# Reading a minibinder interface on a bacterial inclusion body protein

The target was an inclusion body protein from Pseudomonadota, possibly just one domain of it. The site was a surface of beta strands and adjoining loops, met by a 91-residue minibinder. Nothing was measured in a lab: the structures were computed, and each effect was judged from the predicted interface.

Target sequence: MSSVNVLVAVNVEQALVQAASGNTNIGNFVYMVDSTGYCSSGQGGHELTTTVTSGETIVWTVQSIDPSTEVTIIGFEGNAIGTPGGSHIINPMQYPQFSGSVWGGQVYAASSGPDQYSIRLLLGGGVHCWFDPFIISNAPANQ

Starting binder: GKKKRFPLRITPLKEDGKIVGYRFTLRRPNGTVLTEIDLPLEKLGAKKFPEEPIDMTIEVPENPDDDDQNELDAMVEMMKMMVKFMRYLRQ

Modelled complex:
Amino acid sequence: MSSVNVLVAVNVEQALVQAASGNTNIGNFVYMVDSTGYCSSGQGGHELTTTVTSGETIVWTVQSIDPSTEVTIIGFEGNAIGTPGGSHIINPMQYPQFSGSVWGGQVYAASSGPDQYSIRLLLGGGVHCWFDPFIISNAPANQ
Amino acid sequence: GKKKRFPLRITPLKEDGKIVGYRFTLRRPNGTVLTEIDLPLEKLGAKKFPEEPIDMTIEVPENPDDDDQNELDAMVEMMKMMVKFMRYLRQ
Repeated sequence: MSSVNVLVAVNVEQALVQAASGNTNIGNFVYMVDSTGYCSSGQGGHELTTTVTSGETIVWTVQSIDPSTEVTIIGFEGNAIGTPGGSHIINPMQYPQFSGSVWGGQVYAASSGPDQYSIRLLLGGGVHCWFDPFIISNAPANQ
Repeated sequence: GKKKRFPLRITPLKEDGKIVGYRFTLRRPNGTVLTEIDLPLEKLGAKKFPEEPIDMTIEVPENPDDDDQNELDAMVEMMKMMVKFMRYLRQ
């Protein structure tokens, strides 16, 4: 059983400046990396495509680049997100001991291609923002 | 307990003579590459652009029965170092 860790680093100060103008898609201020190394594409960016095998667990951790500012995850959205059924592949849940900064779930289905999903974020004291990276879930090898 | 050491090298990436990013290469103790991640500088707001490679060691507590866990722990520590490096570049 293996886990894939995804770090979501956010330039909260600049994201808040943009959000004040009404544009809450803060992808330009998000830097993502995951522990898959070469298996994923887009390391360092906000459109990271995390490539996993169905059955693996994905754990997202969010943090601000500036330690004096705060960010948490408040939800996940997308055609791939939900309880088993349809196009869903994962249902991320908050790890309650980390106050919204750590979410995760086991991947329970393979996808037919890259699935774009949205991560909803809470910045500062109440500003809701979002960005939309990708997952690929491969089927386990069969004999 | 014992610690396991994973070398990390940060190398500037250049396009047209300008630094555009940094490559983080994390190696296993035996020298093979465990992971390699490029950090782009676009819109980071960097004010510093170190031009020399940086070498350091990622140390994690060793679990002698679970080398996969040791490698995962090292990747997590490298990702924490990447956040610290982004902060440094912005100062």

In the starting model, the binder's third strand lay against target Y31, V33, Y38, Q43 and G44, while its helix covered target L7, V33 to S35, and I65. Each round tested a substitution on the baseline, meaning the best design up to that point.

## Round 1: E36Q

On a quick pass, E36Q seemed to help predicted binding a great deal. Binder E36, on the third strand, had rested against target Y38, whereas the glutamine only grazed target S35.

The whole binder moved. Its T35 gained a hydrogen bond to target N5, and its I37 left target Q43 and picked up D34 and S35. Glutamine keeps glutamate's shape without the charge, which may have eased the approach toward acidic target D34. With so little contact at Q36 itself, the gain probably came from the new placement. E36Q became the baseline.

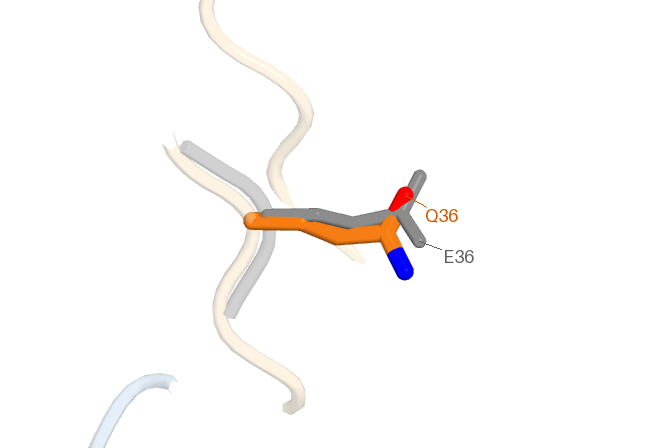
E36Q with the old binder laid onto the new pose, the old side chain gray and the new one orange; target residues, blue in these close-ups, are too distant to appear here. In every panel, a dashed line is a polar contact in that particular model; the description keeps to bonds found in a majority of the models.

## Round 2: L72K

Relative to the baseline, L72K made for a much poorer predicted binder. L72, on the binder's helix, had nestled against target Y95 and F98. The lysine instead hydrogen-bonded to the backbone of target S3, and the binder slid, losing the T35 and I37 contacts gained in round 1.

Aromatic rings make good partners for leucine, while a lysine tip is costly to remove from water. That mismatch likely dislodged this end of the helix. L72 stayed.

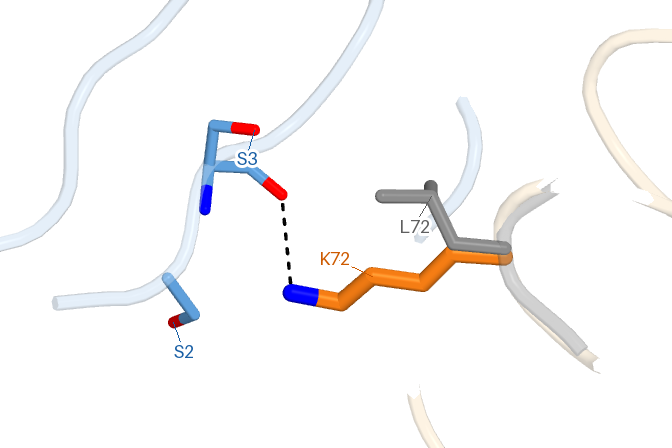
L72K near target S2 and S3, with the old binder laid onto the new pose.

## Round 3: V76F

Placed in the baseline, V76F shifted predicted binding sharply for the worse. Binder V76, a helical turn along from L72, had touched target F98 and V102. The phenylalanine ended up against target L7 and Q63 in a different binding arrangement altogether.

Both side chains are hydrophobic, so size and shape were the likely problem: a ring may not fit where valine did. The substitution was dropped.

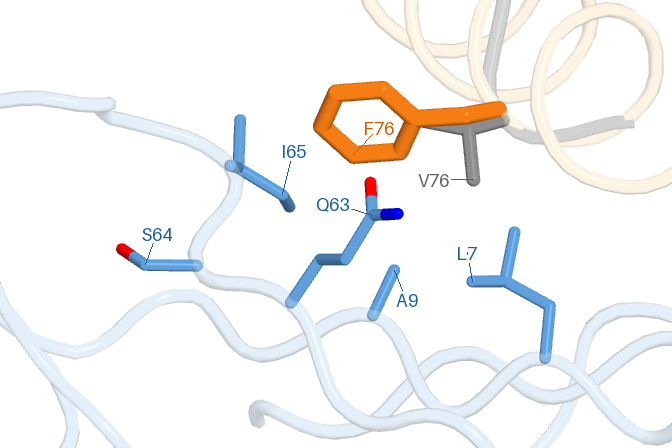
V76F with target L7, A9, Q63, S64 and I65, the old binder laid onto the new pose.

## Round 4: V83K

The V83K variant had far lower predicted affinity than the baseline. V83, on the binder's helix, had sat against target L7, Q63 and I65. With lysine there, the model could not settle on a reliable placement, so there were no new contacts to interpret. A long, charged side chain was plausibly hard to accommodate on this largely nonpolar patch. V83 was kept.

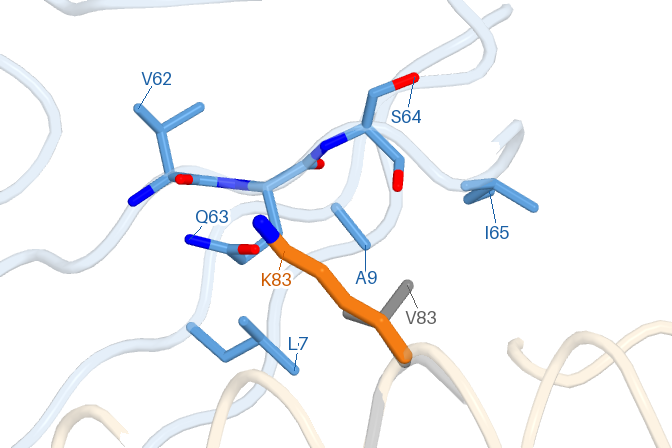
V83K laid onto the earlier design's pose, beside target L7, A9 and V62 to I65.

## Round 5: I37Y

When I37Y was modeled, the complex was strongly destabilized. I37, on the binder's third strand, had lain across target V33, D34 and S35. Tyrosine kept those neighbors, reached target N5 and hydrogen-bonded to its backbone.

However, binder T35 lost its own bond to N5, and binder P40 came off target V33. The ring may have disturbed the strand's fit more than the new bond could repay. Isoleucine, which is branched and well suited to strands, remained.

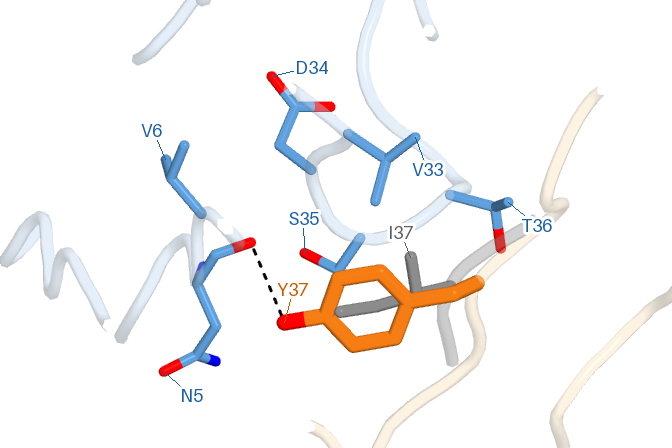
I37Y among target N5, V6 and V33 to T36.

## Round 6: V76N

The predicted grip of the V76N variant loosened greatly. Asparagine gave up valine's contacts with target F98 and V102 and hydrogen-bonded to target N5. The binder shifted, its E42 and L44 formed backbone bonds to target Y31, and the round 1 gains at T35 and I37 disappeared.

Taken with V76F, this suggested that position 76 needed to be both compact and nonpolar. The baseline was unchanged.

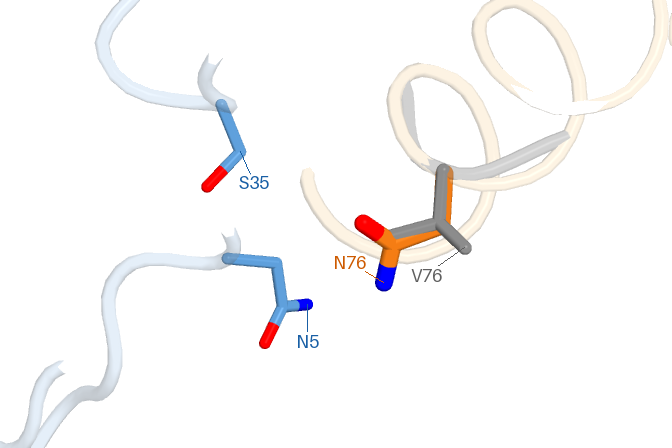
V76N near target N5 and S35, with the old binder laid onto the new pose.

## Round 7: P40D

At first look, P40D seemed to hurt predicted binding badly. P40, on the binder's third strand, had leaned on target V33 and Q43. Aspartate made a backbone hydrogen bond to target Y31 but lost that packing, and binder M75 parted from target N5.

Proline offers a nonpolar ring and a stiff backbone, and trading these for a charge probably cost more than the bond returned. P40 stayed.

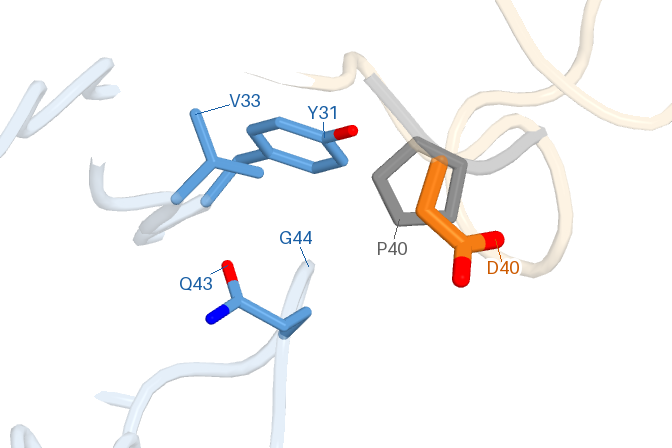
P40D beside target Y31, V33, Q43 and G44.

## Round 8: M86Y

Compared with the baseline, M86Y gave a far weaker binder in the model. M86, late in the binder's helix, had touched target A9. Tyrosine instead hydrogen-bonded to target N5 as the binder moved, and neighboring binder R87 lost its bond to the backbone of target I65.

Methionine can bend to fit a surface, which a rigid ring may have been unable to do here. The substitution was discarded.

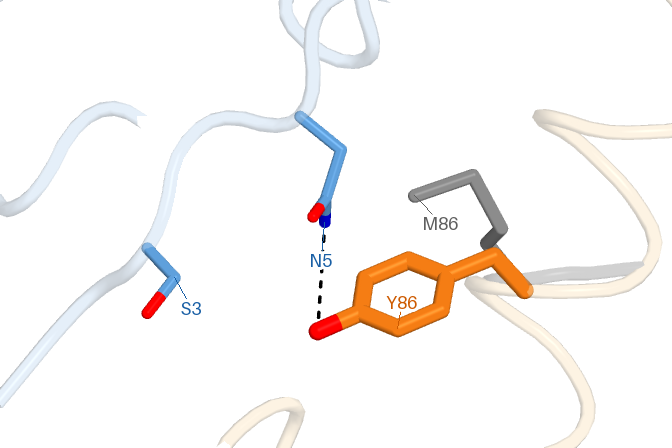
M86Y near target S3 and N5, with the old binder laid onto the new pose.

## Round 9: I37F

Introduced into the baseline, I37F moved predicted binding unfavorably, though less severely than I37Y. Phenylalanine retained isoleucine's contacts with target V33, D34 and S35 and added N5, so the contacts alone did not explain the drop.

Since both aromatics fell short, ring bulk or the loss of branching seemed a reasonable suspect, with tyrosine's hydroxyl perhaps adding to the cost. I37 was kept.

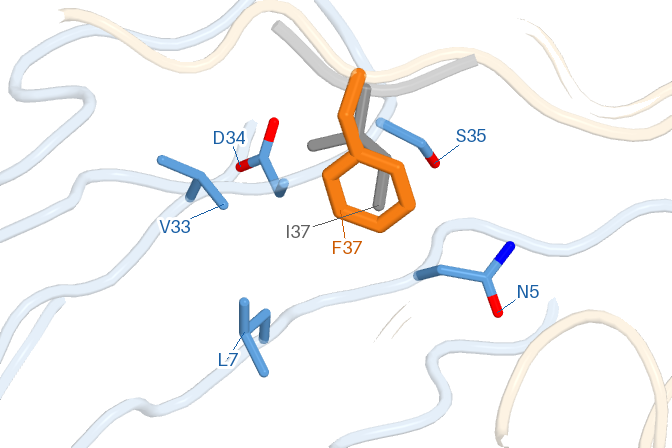
I37F among target N5, L7, V33, D34 and S35.

## Round 10: E42R

For E42R, computed affinity was much lower than the baseline's. E42, in a binder loop, had made no consistent target contact. Arginine hydrogen-bonded to target H46 and to the backbone of target N28 and V30.

Meanwhile, binder P40 lost target V33 and binder M75 lost target N5. Reaching for new partners at the edge may have pulled the binder off more useful ones, though the charge reversal could also have mattered. E42 stayed.

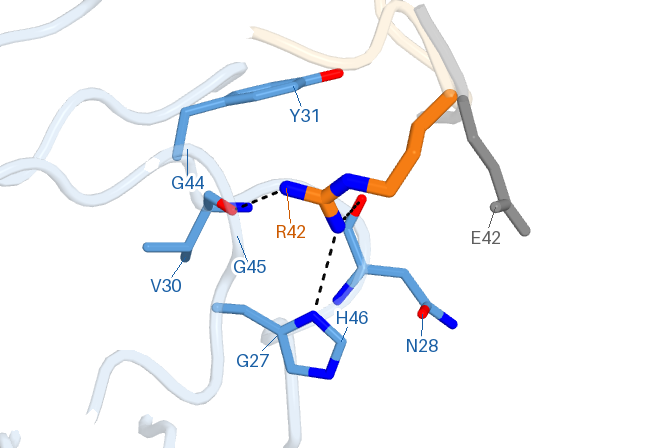
E42R with target G27, N28, V30, Y31 and G44 to H46, the old binder laid onto the new pose.

## Round 11: M79N

Modeling M79N stabilized the complex by a clear margin. M79, in the middle of the binder's helical contact face, had lain over target N5, L7 and T61. Asparagine stayed against L7 and T61 and hydrogen-bonded to N5 and T61.

Those target side chains are polar, and a short amide can pair with them far better than methionine can. Elsewhere, binder I37 reached target N5, L72 reached target V59, and R87 bonded to the backbone of target S64, consistent with a closer overall fit. The baseline became E36Q + M79N.

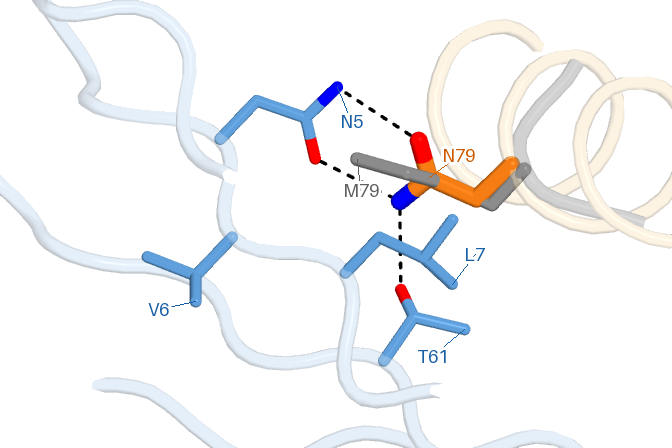
M79N facing target N5, V6, L7 and T61.

## Round 12: L72M

With L72M, the modeled grip neither tightened nor loosened appreciably. Methionine preserved leucine's contacts with target V59, Y95 and F98 and also touched target M1, to no evident benefit.

Set beside L72K, this suggested that hydrophobic character mattered more here than exact shape. The baseline kept leucine.

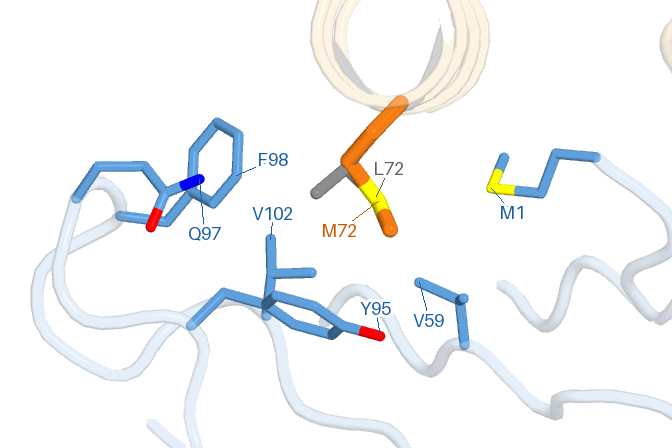
L72M with target M1, V59, Y95, Q97, F98 and V102.

## Round 13: N79R

A quick check of N79R showed a large loss in predicted binding. Like asparagine, arginine hydrogen-bonded to target N5 and T61 and touched L7, and it added bonds to the backbone of target V6 and V59.

Yet binder I37 and M75 lost target N5, and binder L72 lost target V59. The long, charged side chain probably propped the surfaces apart. Of the residues tried at 79, the shortest did best, and N79 stayed.

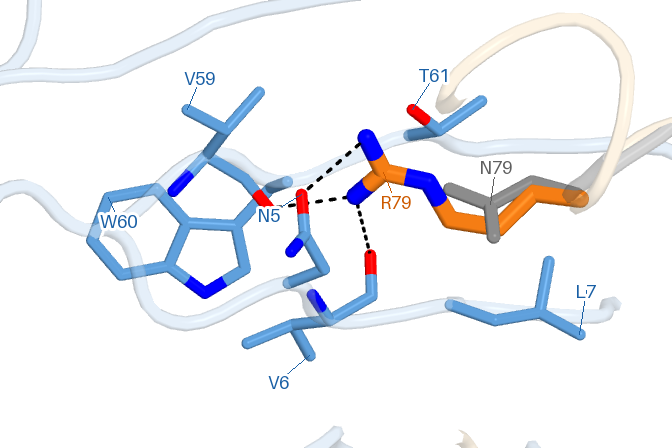
N79R against target N5 to L7 and V59 to T61.

## Round 14: V83A

Against the baseline, V83A was predicted to be a roughly equivalent binder. Valine had touched target L7 and Q63, while alanine reached only Q63, and binder R87 lost its bond to the backbone of target I65.

Trimming this side chain was thus tolerated where lysine, on the earlier baseline, had not been. Avoiding bulk or charge seemed more important than filling the space. V83 was retained.

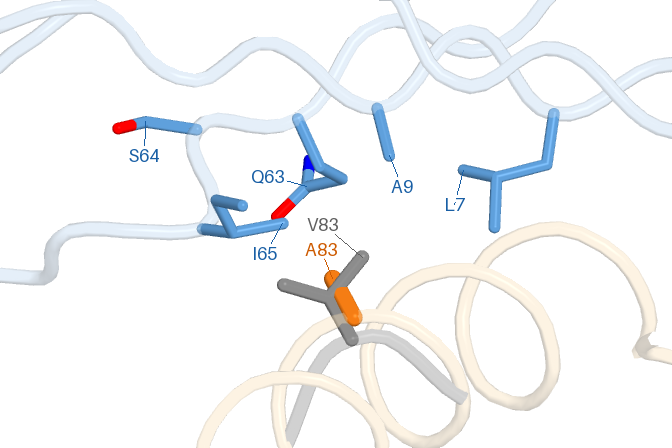
V83A beside target L7, A9, Q63, S64 and I65.

## Round 15: R87T

Putting R87T into the baseline left predicted binding about where it was. R87, near the end of the binder's helix, had hydrogen-bonded to the backbone of target S64 and I65 and rested on I65 and P67. Threonine kept only the bond to I65.

Arginine's extra contacts apparently added little, perhaps because water competes well at an interface's rim. The substitution was not carried forward.

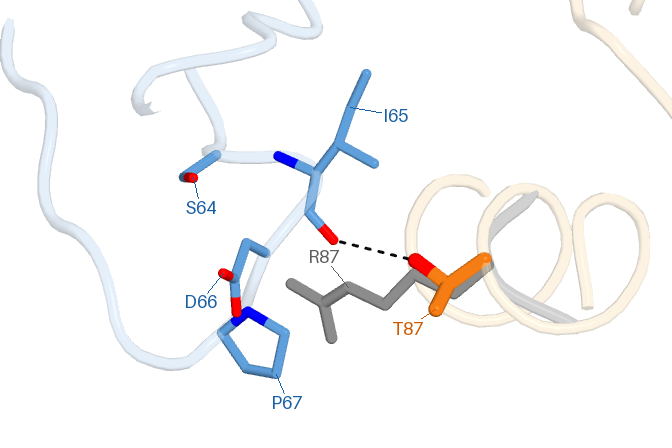
R87T beside the target's S64 to P67 stretch.

## Round 16: R87W

The R87W variant was similar to the baseline in predicted affinity. Tryptophan dropped arginine's hydrogen bonds and lay along target I65, D66 and P67. Binder V83 gained target I65, while binder K80 lost target Q63.

Charged, small polar and aromatic residues all fared alike at 87, pointing to a permissive position. R87 stayed.

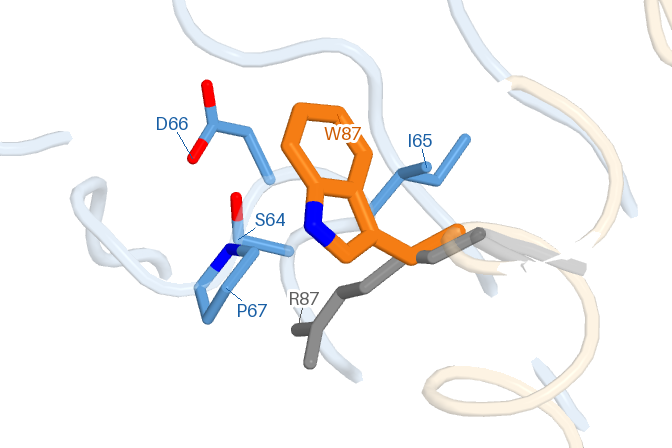
R87W along target S64, I65, D66 and P67.

## The best design and what this target wants

The best design was E36Q + M79N, with a confidently modeled interface and far better predicted binding than the start.

Final binder: GKKKRFPLRITPLKEDGKIVGYRFTLRRPNGTVLTQIDLPLEKLGAKKFPEEPIDMTIEVPENPDDDDQNELDAMVEMNKMMVKFMRYLRQ

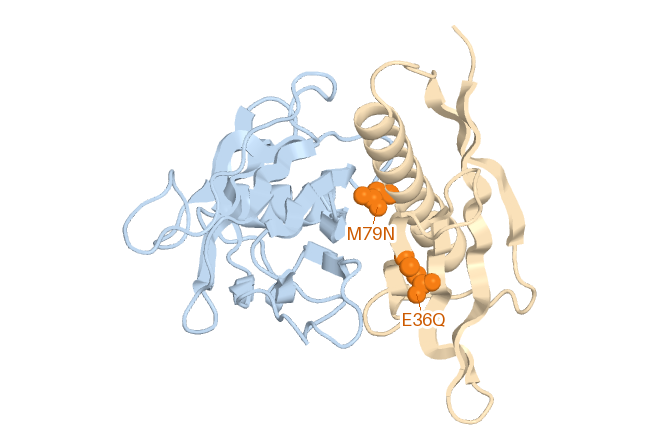
The final complex, with the target pale blue, the binder pale orange and the side chains changed from the start as orange spheres.

The predictions favored a binder helix matched to the changing chemistry beneath it. Position 72 wanted leucine or methionine against target V59, Y95 and F98, and position 76 a compact nonpolar residue against target F98 and V102. Position 79 did best with a short amide pairing with target N5 and T61. Position 83 accepted valine or alanine near target Q63, and 86 preferred methionine to tyrosine by target A9, Y31 and I65. Position 87 was forgiving.

On the binder's strand, the models favored glutamine over glutamate at 36, isoleucine at 37 across target V33 to S35, and proline at 40 by target Y31 and Q43. Binder L39, L44, Q69, M75, K80 and M82 also made contact but were never varied.

The predictions argued against aromatic rings at binder positions 37, 76 and 86, asparagine at 76, aspartate at 40, and long positive side chains at 42, 72, 79 and 83. They favored a new hydrogen bond only when the surrounding fit survived.